# Nanobody mutations against riboflavin synthase

The target was riboflavin synthase from an Actinomycetota bacterium.

Target sequence: MFTGIVEELGRVVTREGSRLRIAATTVLEDSEMGASIAVNGCCLTLVATDSSSWWEADVSAETYSRTNLGSLSPGDPVNLERPMALEVDGVAG

Starting nanobody, numbered sequentially along the chain: QVQLQESGGGLVQAGGSLRLSCAASGSISSILLATWYRQAPGKQREWVATMTKSGATFYASSVEGRFTLSRDNAKNTVYLQMNSLKPEDTAVYYCNLWNPRSDYWGQGTQVTVSS

Here is the predicted structure of the unmutated complex.
């Protein structure tokens, strides 16, 4: 679960069709392919990254229809949050 | 307190070239994105091109193949080489250097492409 506490302020690099590319640093420190990152409270899956400065999600039509992510443009700020250990890692115990 | 100064704009005939410069007053080593935007009269600002800290470059489809980003870290300067210019490229061009803690903008430089 995401707590809603902003971990990092990112910025939209591009949005082209289903592909949303976002600049970030902190949330990429321990993220792997397939990791979840919340973008303005919407959980997205990391499908590409340079591991240091940008990452990319493949955003479904359903996600665009249910959120305001479809209105994002290059340069727009986004709030970024990795899942808390209480929700993803913490439930393992 | 980094200040940005754009330069290199001007009047050019269609088919011509210009190189825009965005010179920073201090180190740009922490900058994550270097971006050019443009705004034509009566229109919203549109994205033109972005270079990431890793050196990856991305371009709007309207300029891809004609515009090229580069940078000179020793001079703290980012460049936009604009070739094969069209009247539709006429706009004020803005440089933006950004990381999560800092959002620097230049004042803009006018590019006018005559037919």
């Amino acid at each position: 679960m995401f707590t809603g506490i902003v971990e990092e302020l990112g910025r939209v690099v591009t949005r082209e069709g289903s592909r949303l590319r976002i600049a970030a640093t902190t949330v990429l420190e321990d993220s792997e392919m397939g990791a979840s990152i919340a973008v303005n409270g919407c959980c997205l899956t990391l499908v590409a990254t340079d591991s240091s400065s940008w990452w990319e999600a493949d955003v479904s039509a359903e996600t665009y229809s249910r959120t305001n992510l479809g209105s994002l443009s290059p340069g727009d700020p986004v709030n970024l949050e990795r899942p808390m250990a209480l929700e993803v890692d913490g439930v393992a115990g | 307190q980094v200040q940005l100064q754009e330069s290199g704009g001007g009047l050019v005939q269609a088919g011509g070239s210009l190189r825009l410069s965005c010179a920073a007053s201090g180190s740009i080593s922490s900058i994550l994105l270097a971006t050019w935007y443009r705004q034509a009269p009566g229109k919203q600002r549109e994205w033109v091109a972005t270079m990431t800290k890793s050196g990856a470059t991305f371009y709007a489809s309207s300029v891809e193949g004609r515009f090229t980003l580069s940078r000179d870290n020793a001079k703290n300067t980012v460049y936009l080489q604009m070739n094969s210019l069209k009247p539709e490229d006429t706009a004020v061009y803005y440089c933006n250097l950004w990381n999560p803690r800092s959002d620097y903008w230049g004042q803009g430089t006018q590019v006018t492409v005559s037919s």

However plausible, the structures and binding effects described here were computed, not measured.

## CDR1 and CDR3 around target Arg11

The first design made the mutation L33Q in the starting nanobody, which served as the initial reference. Leu33, in CDR1, had rested against target Arg11, Val13 and Ala23. The design was a poorer predicted binder and was dropped. Gln33 hydrogen-bonded to Arg11 and still touched Ala23 but lost Val13, while binder Leu32 lost target Ser53. The new bond probably did not repay the loss of nonpolar packing.

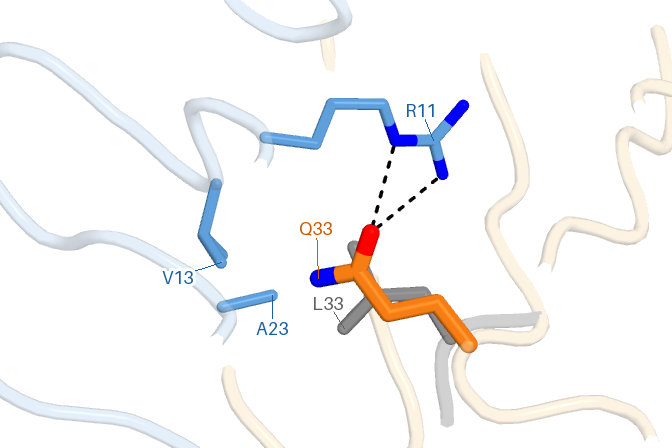
L33Q beside target Arg11, Val13 and Ala23, with the old side chain in gray, the new one in orange and target residues in blue. Throughout, dashed lines are the polar contacts of just the one model drawn; only those that persist from model to model count as bonds in the text.

W98A and P100I were made together in CDR3. Trp98 had covered target Gly10, Arg11 and Ala23, while Pro100 only grazed Glu8, Leu9 and Thr25. The pair came out behind in the prediction. Ile100 settled against Leu9, but Ala98 retained only Arg11, and both CDR1 leucines lost contacts. Removing the broad indole ring may have cost more than isoleucine added.

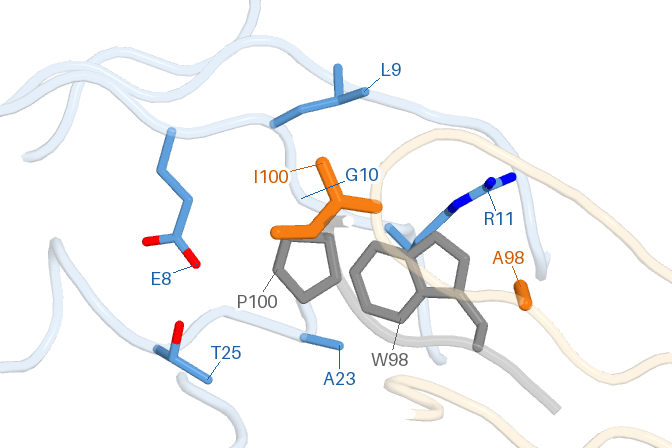
W98A and P100I with target Glu8 to Arg11, Ala23 and Thr25.

Another CDR3 design combined W98Y with D103Y, replacing the same tryptophan and the aspartate that formed a salt bridge with target Arg11. It was predicted to bind far worse. The nanobody could not be placed reliably, so there were no new contacts to interpret. Changing two partners of Arg11 at once plausibly removed an anchor.

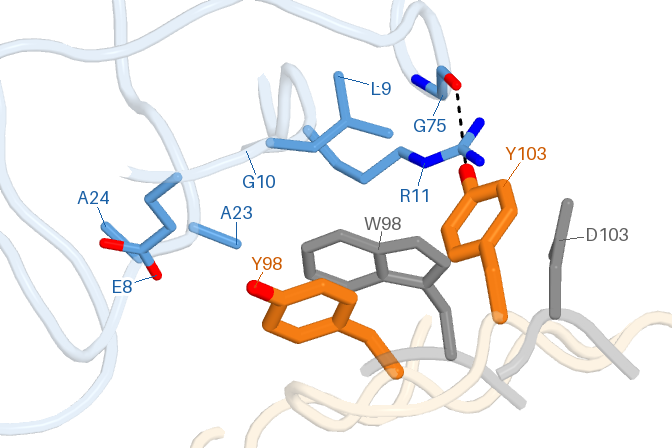
W98Y and D103Y with target residues including Gly10, Arg11 and Ala23.

## CDR2 between target Val13 and Asp50

A34M in CDR1 was paired with T50S in CDR2. Ala34 had no lasting contact with the target, and Thr50 lay against target Val13. This design came out ahead in the prediction and became the reference, carrying both mutations forward. Met34 also made no regular contact and Ser50 only brushed Val13, but binder Ser54 and Phe58 gained packing against target Asp50 and Thr14, respectively. The smaller serine may have let CDR2 settle closer, or methionine may have adjusted the nanobody internally; the effects were not separated.

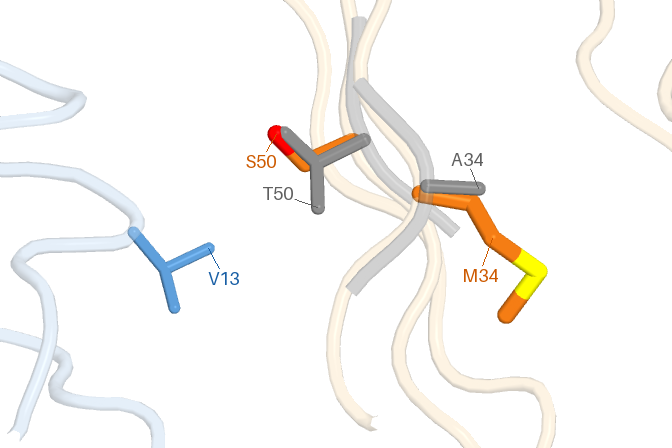
T50S and A34M, shown with target Val13.

Next came S54A with D103G. Ser54 in CDR2 had touched and hydrogen-bonded to target Asp50, and Asp103 had paired with target Arg11. The result was a poorer predicted binder. Ala54 made only glancing contact with target Asp50, Ser52 and Ser53, and Gly103 had no persistent partner. Losing the hydroxyl, the charge or both could have been responsible.

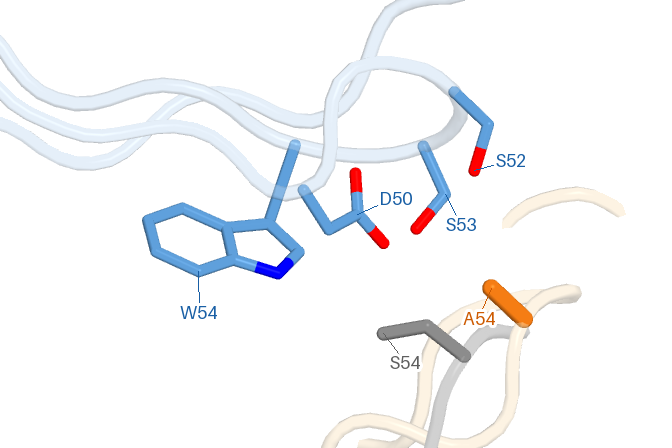
S54A beside target Asp50, Ser52, Ser53 and Trp54.

S54G, made alone, removed the same side chain and its bond to target Asp50. Predicted binding was about unchanged, and the reference stayed. Gly54 formed a backbone hydrogen bond to target Ser53, which may have compensated. The hydroxyl therefore looked dispensable, casting suspicion on D103G in the previous design, although alanine and glycine need not behave alike.

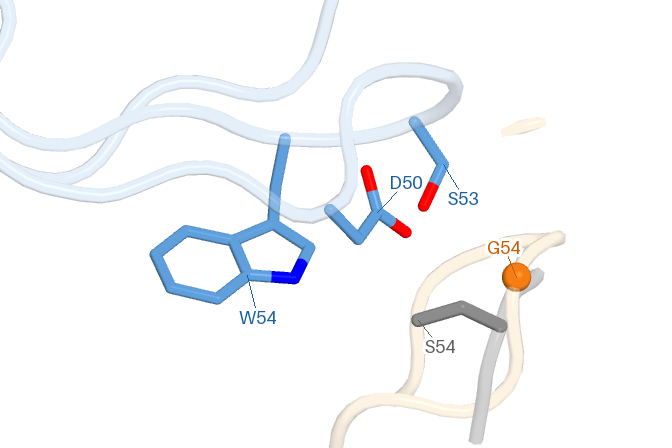
S54G beside target Asp50, Ser53 and Trp54.

S54G was then combined with F58H, at a CDR2 position where phenylalanine lay across target Val13, Thr14 and Arg21. The design came out about level in the prediction and was not adopted. His58 kept those contacts and added a hydrogen bond to Arg21, while Gly54 scarcely reached the target. Binder Leu33 lost target Ala23 and framework Trp47 lost target Thr14, so gains and losses may have cancelled.

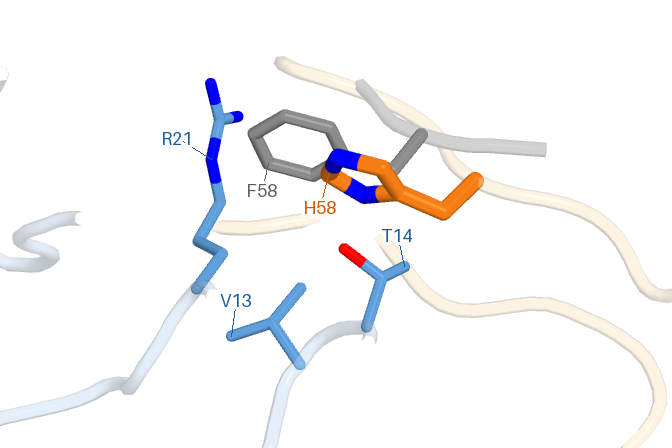
F58H against target Val13, Thr14 and Arg21.

## The target's Ser53 loop and the Arg11 strand

T52H in CDR2 was made with D103T. Thr52 had hydrogen-bonded to target Ser53 and leaned on target Trp54, while Asp103 held the salt bridge to Arg11. The design fell far behind in the prediction, and no dependable binding arrangement emerged. Histidine may have been too bulky beside Trp54, and threonine could not supply the lost charge.

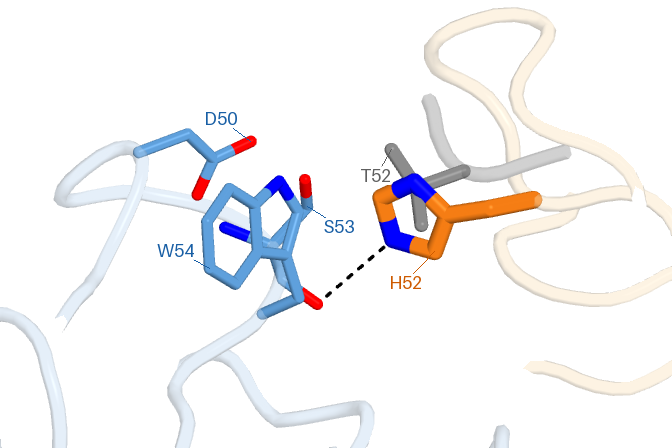
T52H with target Asp50, Ser53 and Trp54.

The following design carried L33V and D103R. Leu33 had touched target Arg11, Val13 and Ala23, and Asp103 had offered that arginine an opposite charge. This was a far poorer predicted binder. The nanobody sat in a different orientation, with Val33 skimming target Met33 and Val47, and Arg103 hydrogen-bonding to the backbone of Met33. Repulsion from Arg11, perhaps with the shorter reach of valine, probably disfavored the original placement.

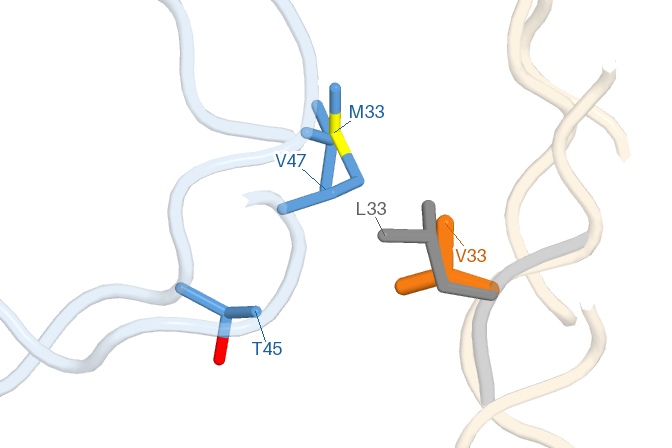
L33V near target Met33, Thr45 and Val47, with the old binder laid onto the new orientation.

L32R in CDR1 was paired with S50I in CDR2. Leu32 had nestled among target Ala23, Ala24, Thr25 and Ser53, whereas Ser50 hardly met Val13. The pair was predicted to bind much worse. No trustworthy complex was obtained, so contacts could not explain the result. Arginine may have put a charge into a snug site, or isoleucine may have crowded Val13.

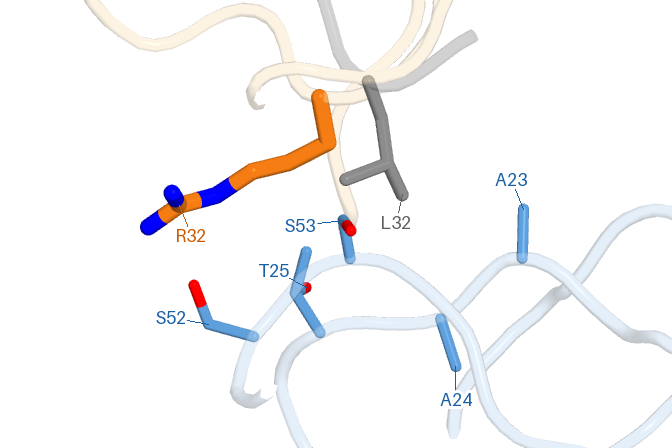
L32R with target Ala23, Ala24, Thr25, Ser52 and Ser53.

## The edges at target Leu9 and Arg21

P100A replaced the CDR3 proline that lightly touched target Leu9. The prediction showed no real change, and the reference was kept. Ala100 touched Leu9 just as lightly, although binder Asn96 lost its hydrogen bond to target Arg11. The proline ring apparently contributed little.

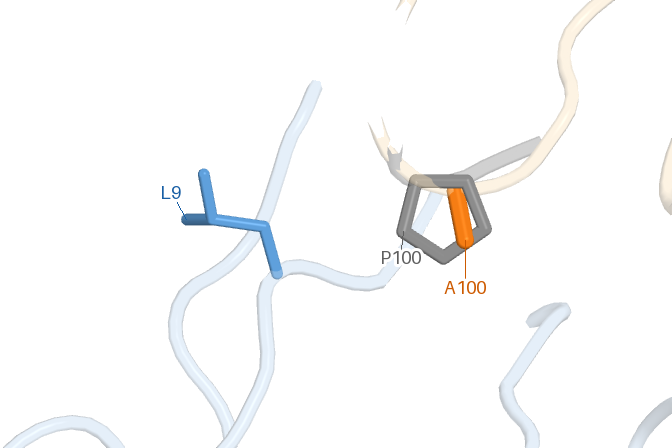
P100A beside target Leu9.

F58K was introduced with N99S. Phe58 had covered target Val13, Thr14 and Arg21, while Asn99 in CDR3 had no consistent target contact. This design was a better predicted binder, and both mutations entered the reference. Lys58 preserved the packing and added a salt bridge to target Glu16, despite lying near the like charge of Arg21. Ser99 stayed clear of the target, and binder Ser54 lost its packing against Asp50. Lysine's nonpolar stem and charged tip offered the likeliest explanation, though an indirect effect of N99S remained possible.

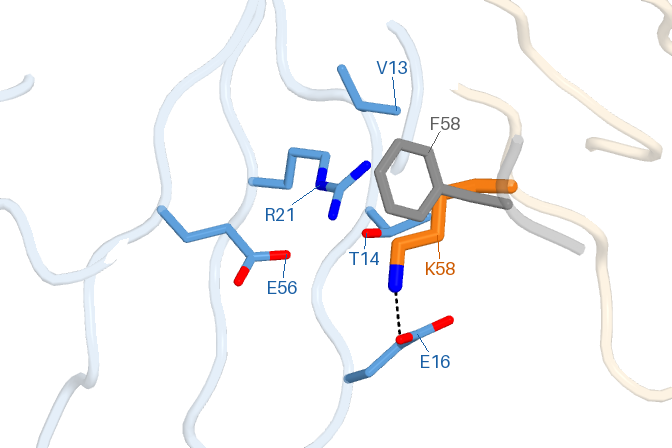
F58K among target Val13, Thr14, Glu16, Arg21 and Glu56.

## CDR1 and CDR2 over target Ala23 and Trp54

L33F put an aromatic ring where leucine had met target Arg11, Val13 and Ala23. In the prediction it came out far behind. Phe33 kept Val13 and Ala23 but left Arg11 for target Ser53 and Trp54. The nanobody shifted, bringing framework Tyr37 and Arg45 to target Pro74, while binder Leu32 lost Ala23 and Ala24 and Thr52 lost its bond to Ser53. The ring seemed too large to fit without displacing its neighbors.

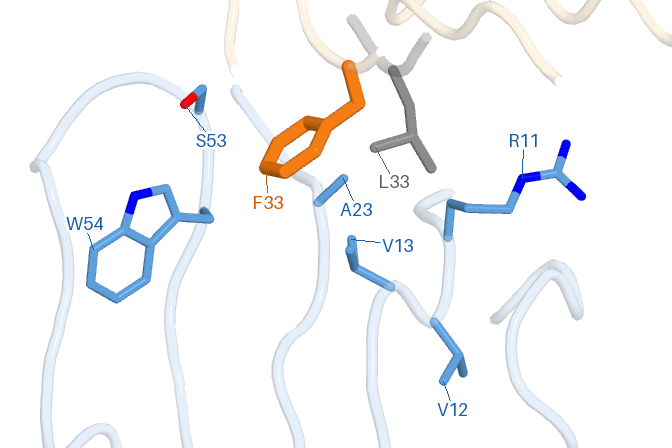
L33F with target Arg11 to Val13, Ala23, Ser53 and Trp54.

T52G and S54V were made together in CDR2. Both old residues had hydrogen-bonded to target Ser53, with Thr52 also touching target Trp54 and Ser54 bonding to Asp50. A much poorer predicted binder resulted. Gly52 hardly reached Ser53, and Val54 had no stable contact. The nanobody shifted, gaining framework contacts with target Val12 and Pro74 while Leu32 lost most of its packing. The small polar residues had probably helped hold it in position.

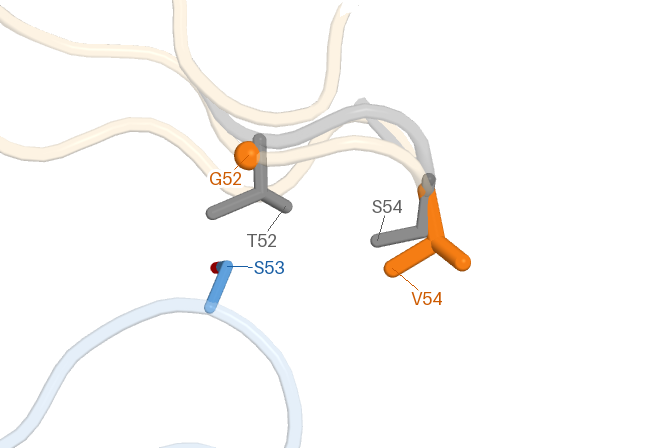
S54V and T52G near target Ser53, with the old binder laid onto the new orientation.

A56D in CDR2 came with D103L. Ala56 had rested on target Trp54, and Asp103 had paired with Arg11. The design was predicted to bind far worse. Asp56 kept the Trp54 contact and added a hydrogen bond to it, but sat close to the negative charge of target Asp50. Leu103 only grazed Arg11, and both CDR1 leucines lost contacts. Repulsion and the missing salt bridge may both have contributed.

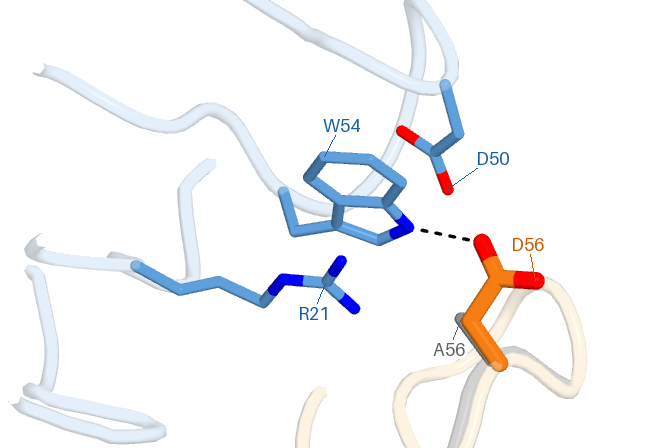
A56D beside target Arg21, Asp50 and Trp54.

L33Y was combined with T57Q. Leu33 had bridged target Arg11, Val13 and Ala23, while Thr57 in CDR2 had no regular target partner. The combination came out behind in the prediction. Tyr33 traded Arg11 for target Ser53 and Trp54 and hydrogen-bonded to Arg21, while Gln57 remained unengaged. The nanobody shifted, pulling Leu32 off target Ala23, Ala24 and Thr25. As with phenylalanine, bulk was the likely problem, perhaps softened here by the added bond.

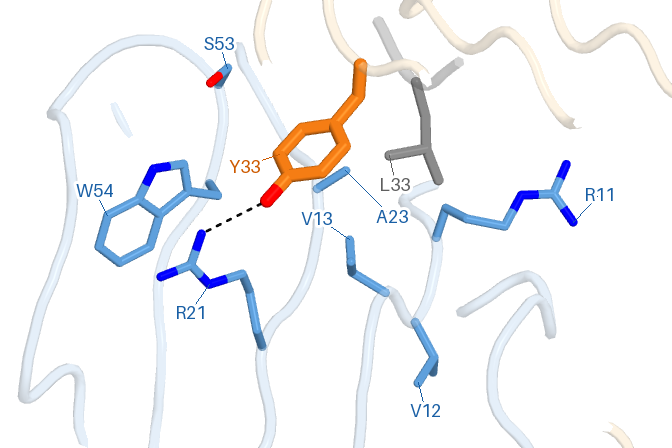
L33Y with target residues including Arg11, Val13, Arg21, Ala23 and Trp54.

## CDR3 beside target Leu9

P100Q placed glutamine where proline had just brushed target Leu9. It was predicted to bind better and became the reference. Gln100 hydrogen-bonded to target Glu8, Thr25 and the backbone of Leu9. Since alanine had made no clear difference in an earlier reference, the gain probably came from the reach of the polar amide rather than from removing proline.

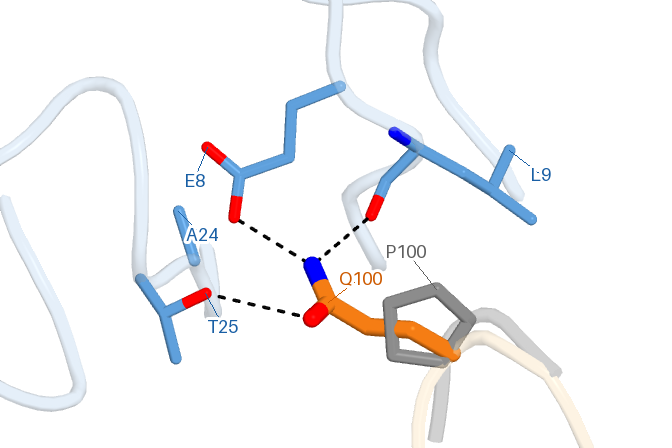
P100Q with target Glu8, Leu9, Ala24 and Thr25.

## The whole interface

The best design carried A34M, T50S, F58K, N99S and P100Q. It was a far better predicted binder than the starting nanobody, and its interface was modelled with confidence.

Final sequence: QVQLQESGGGLVQAGGSLRLSCAASGSISSILLMTWYRQAPGKQREWVASMTKSGATKYASSVEGRFTLSRDNAKNTVYLQMNSLKPEDTAVYYCNLWSQRSDYWGQGTQVTVSS

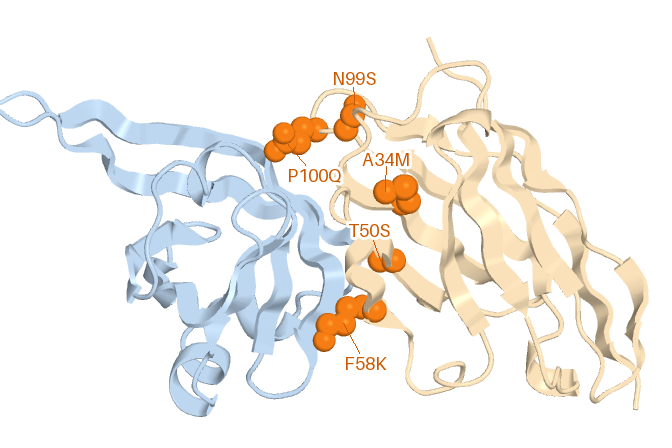
The final complex, with the target in pale blue, the binder in pale orange and the side chains that differ from the start as orange spheres.

The predictions favored a binder with medium-sized aliphatic residues, Leu32 and Leu33, over the target patch around Val13 and Ala23. Target Arg11 was best met by the binder's broad Trp98 ring and negative Asp103, with Asn96 adding a seemingly dispensable hydrogen bond. Every design that replaced Trp98 or Asp103 came out behind in the prediction, although each also carried a second mutation.

In CDR2, the predictions favored small residues: Ser50 near target Val13, and Thr52, Ser54 and Ala56 along target Asp50, Ser53 and Trp54, with glycine tolerated at binder position 54. At the edges they favored long polar side chains, with Lys58 reaching target Glu16 and Gln100 reaching Glu8, Leu9 and Thr25. They disfavored glutamine or an aromatic ring at binder position 33 and, on the weaker evidence of paired mutations, arginine at 32, bulk at 50 or 52, an acid at 56 and removal of the hydroxyls at both 52 and 54.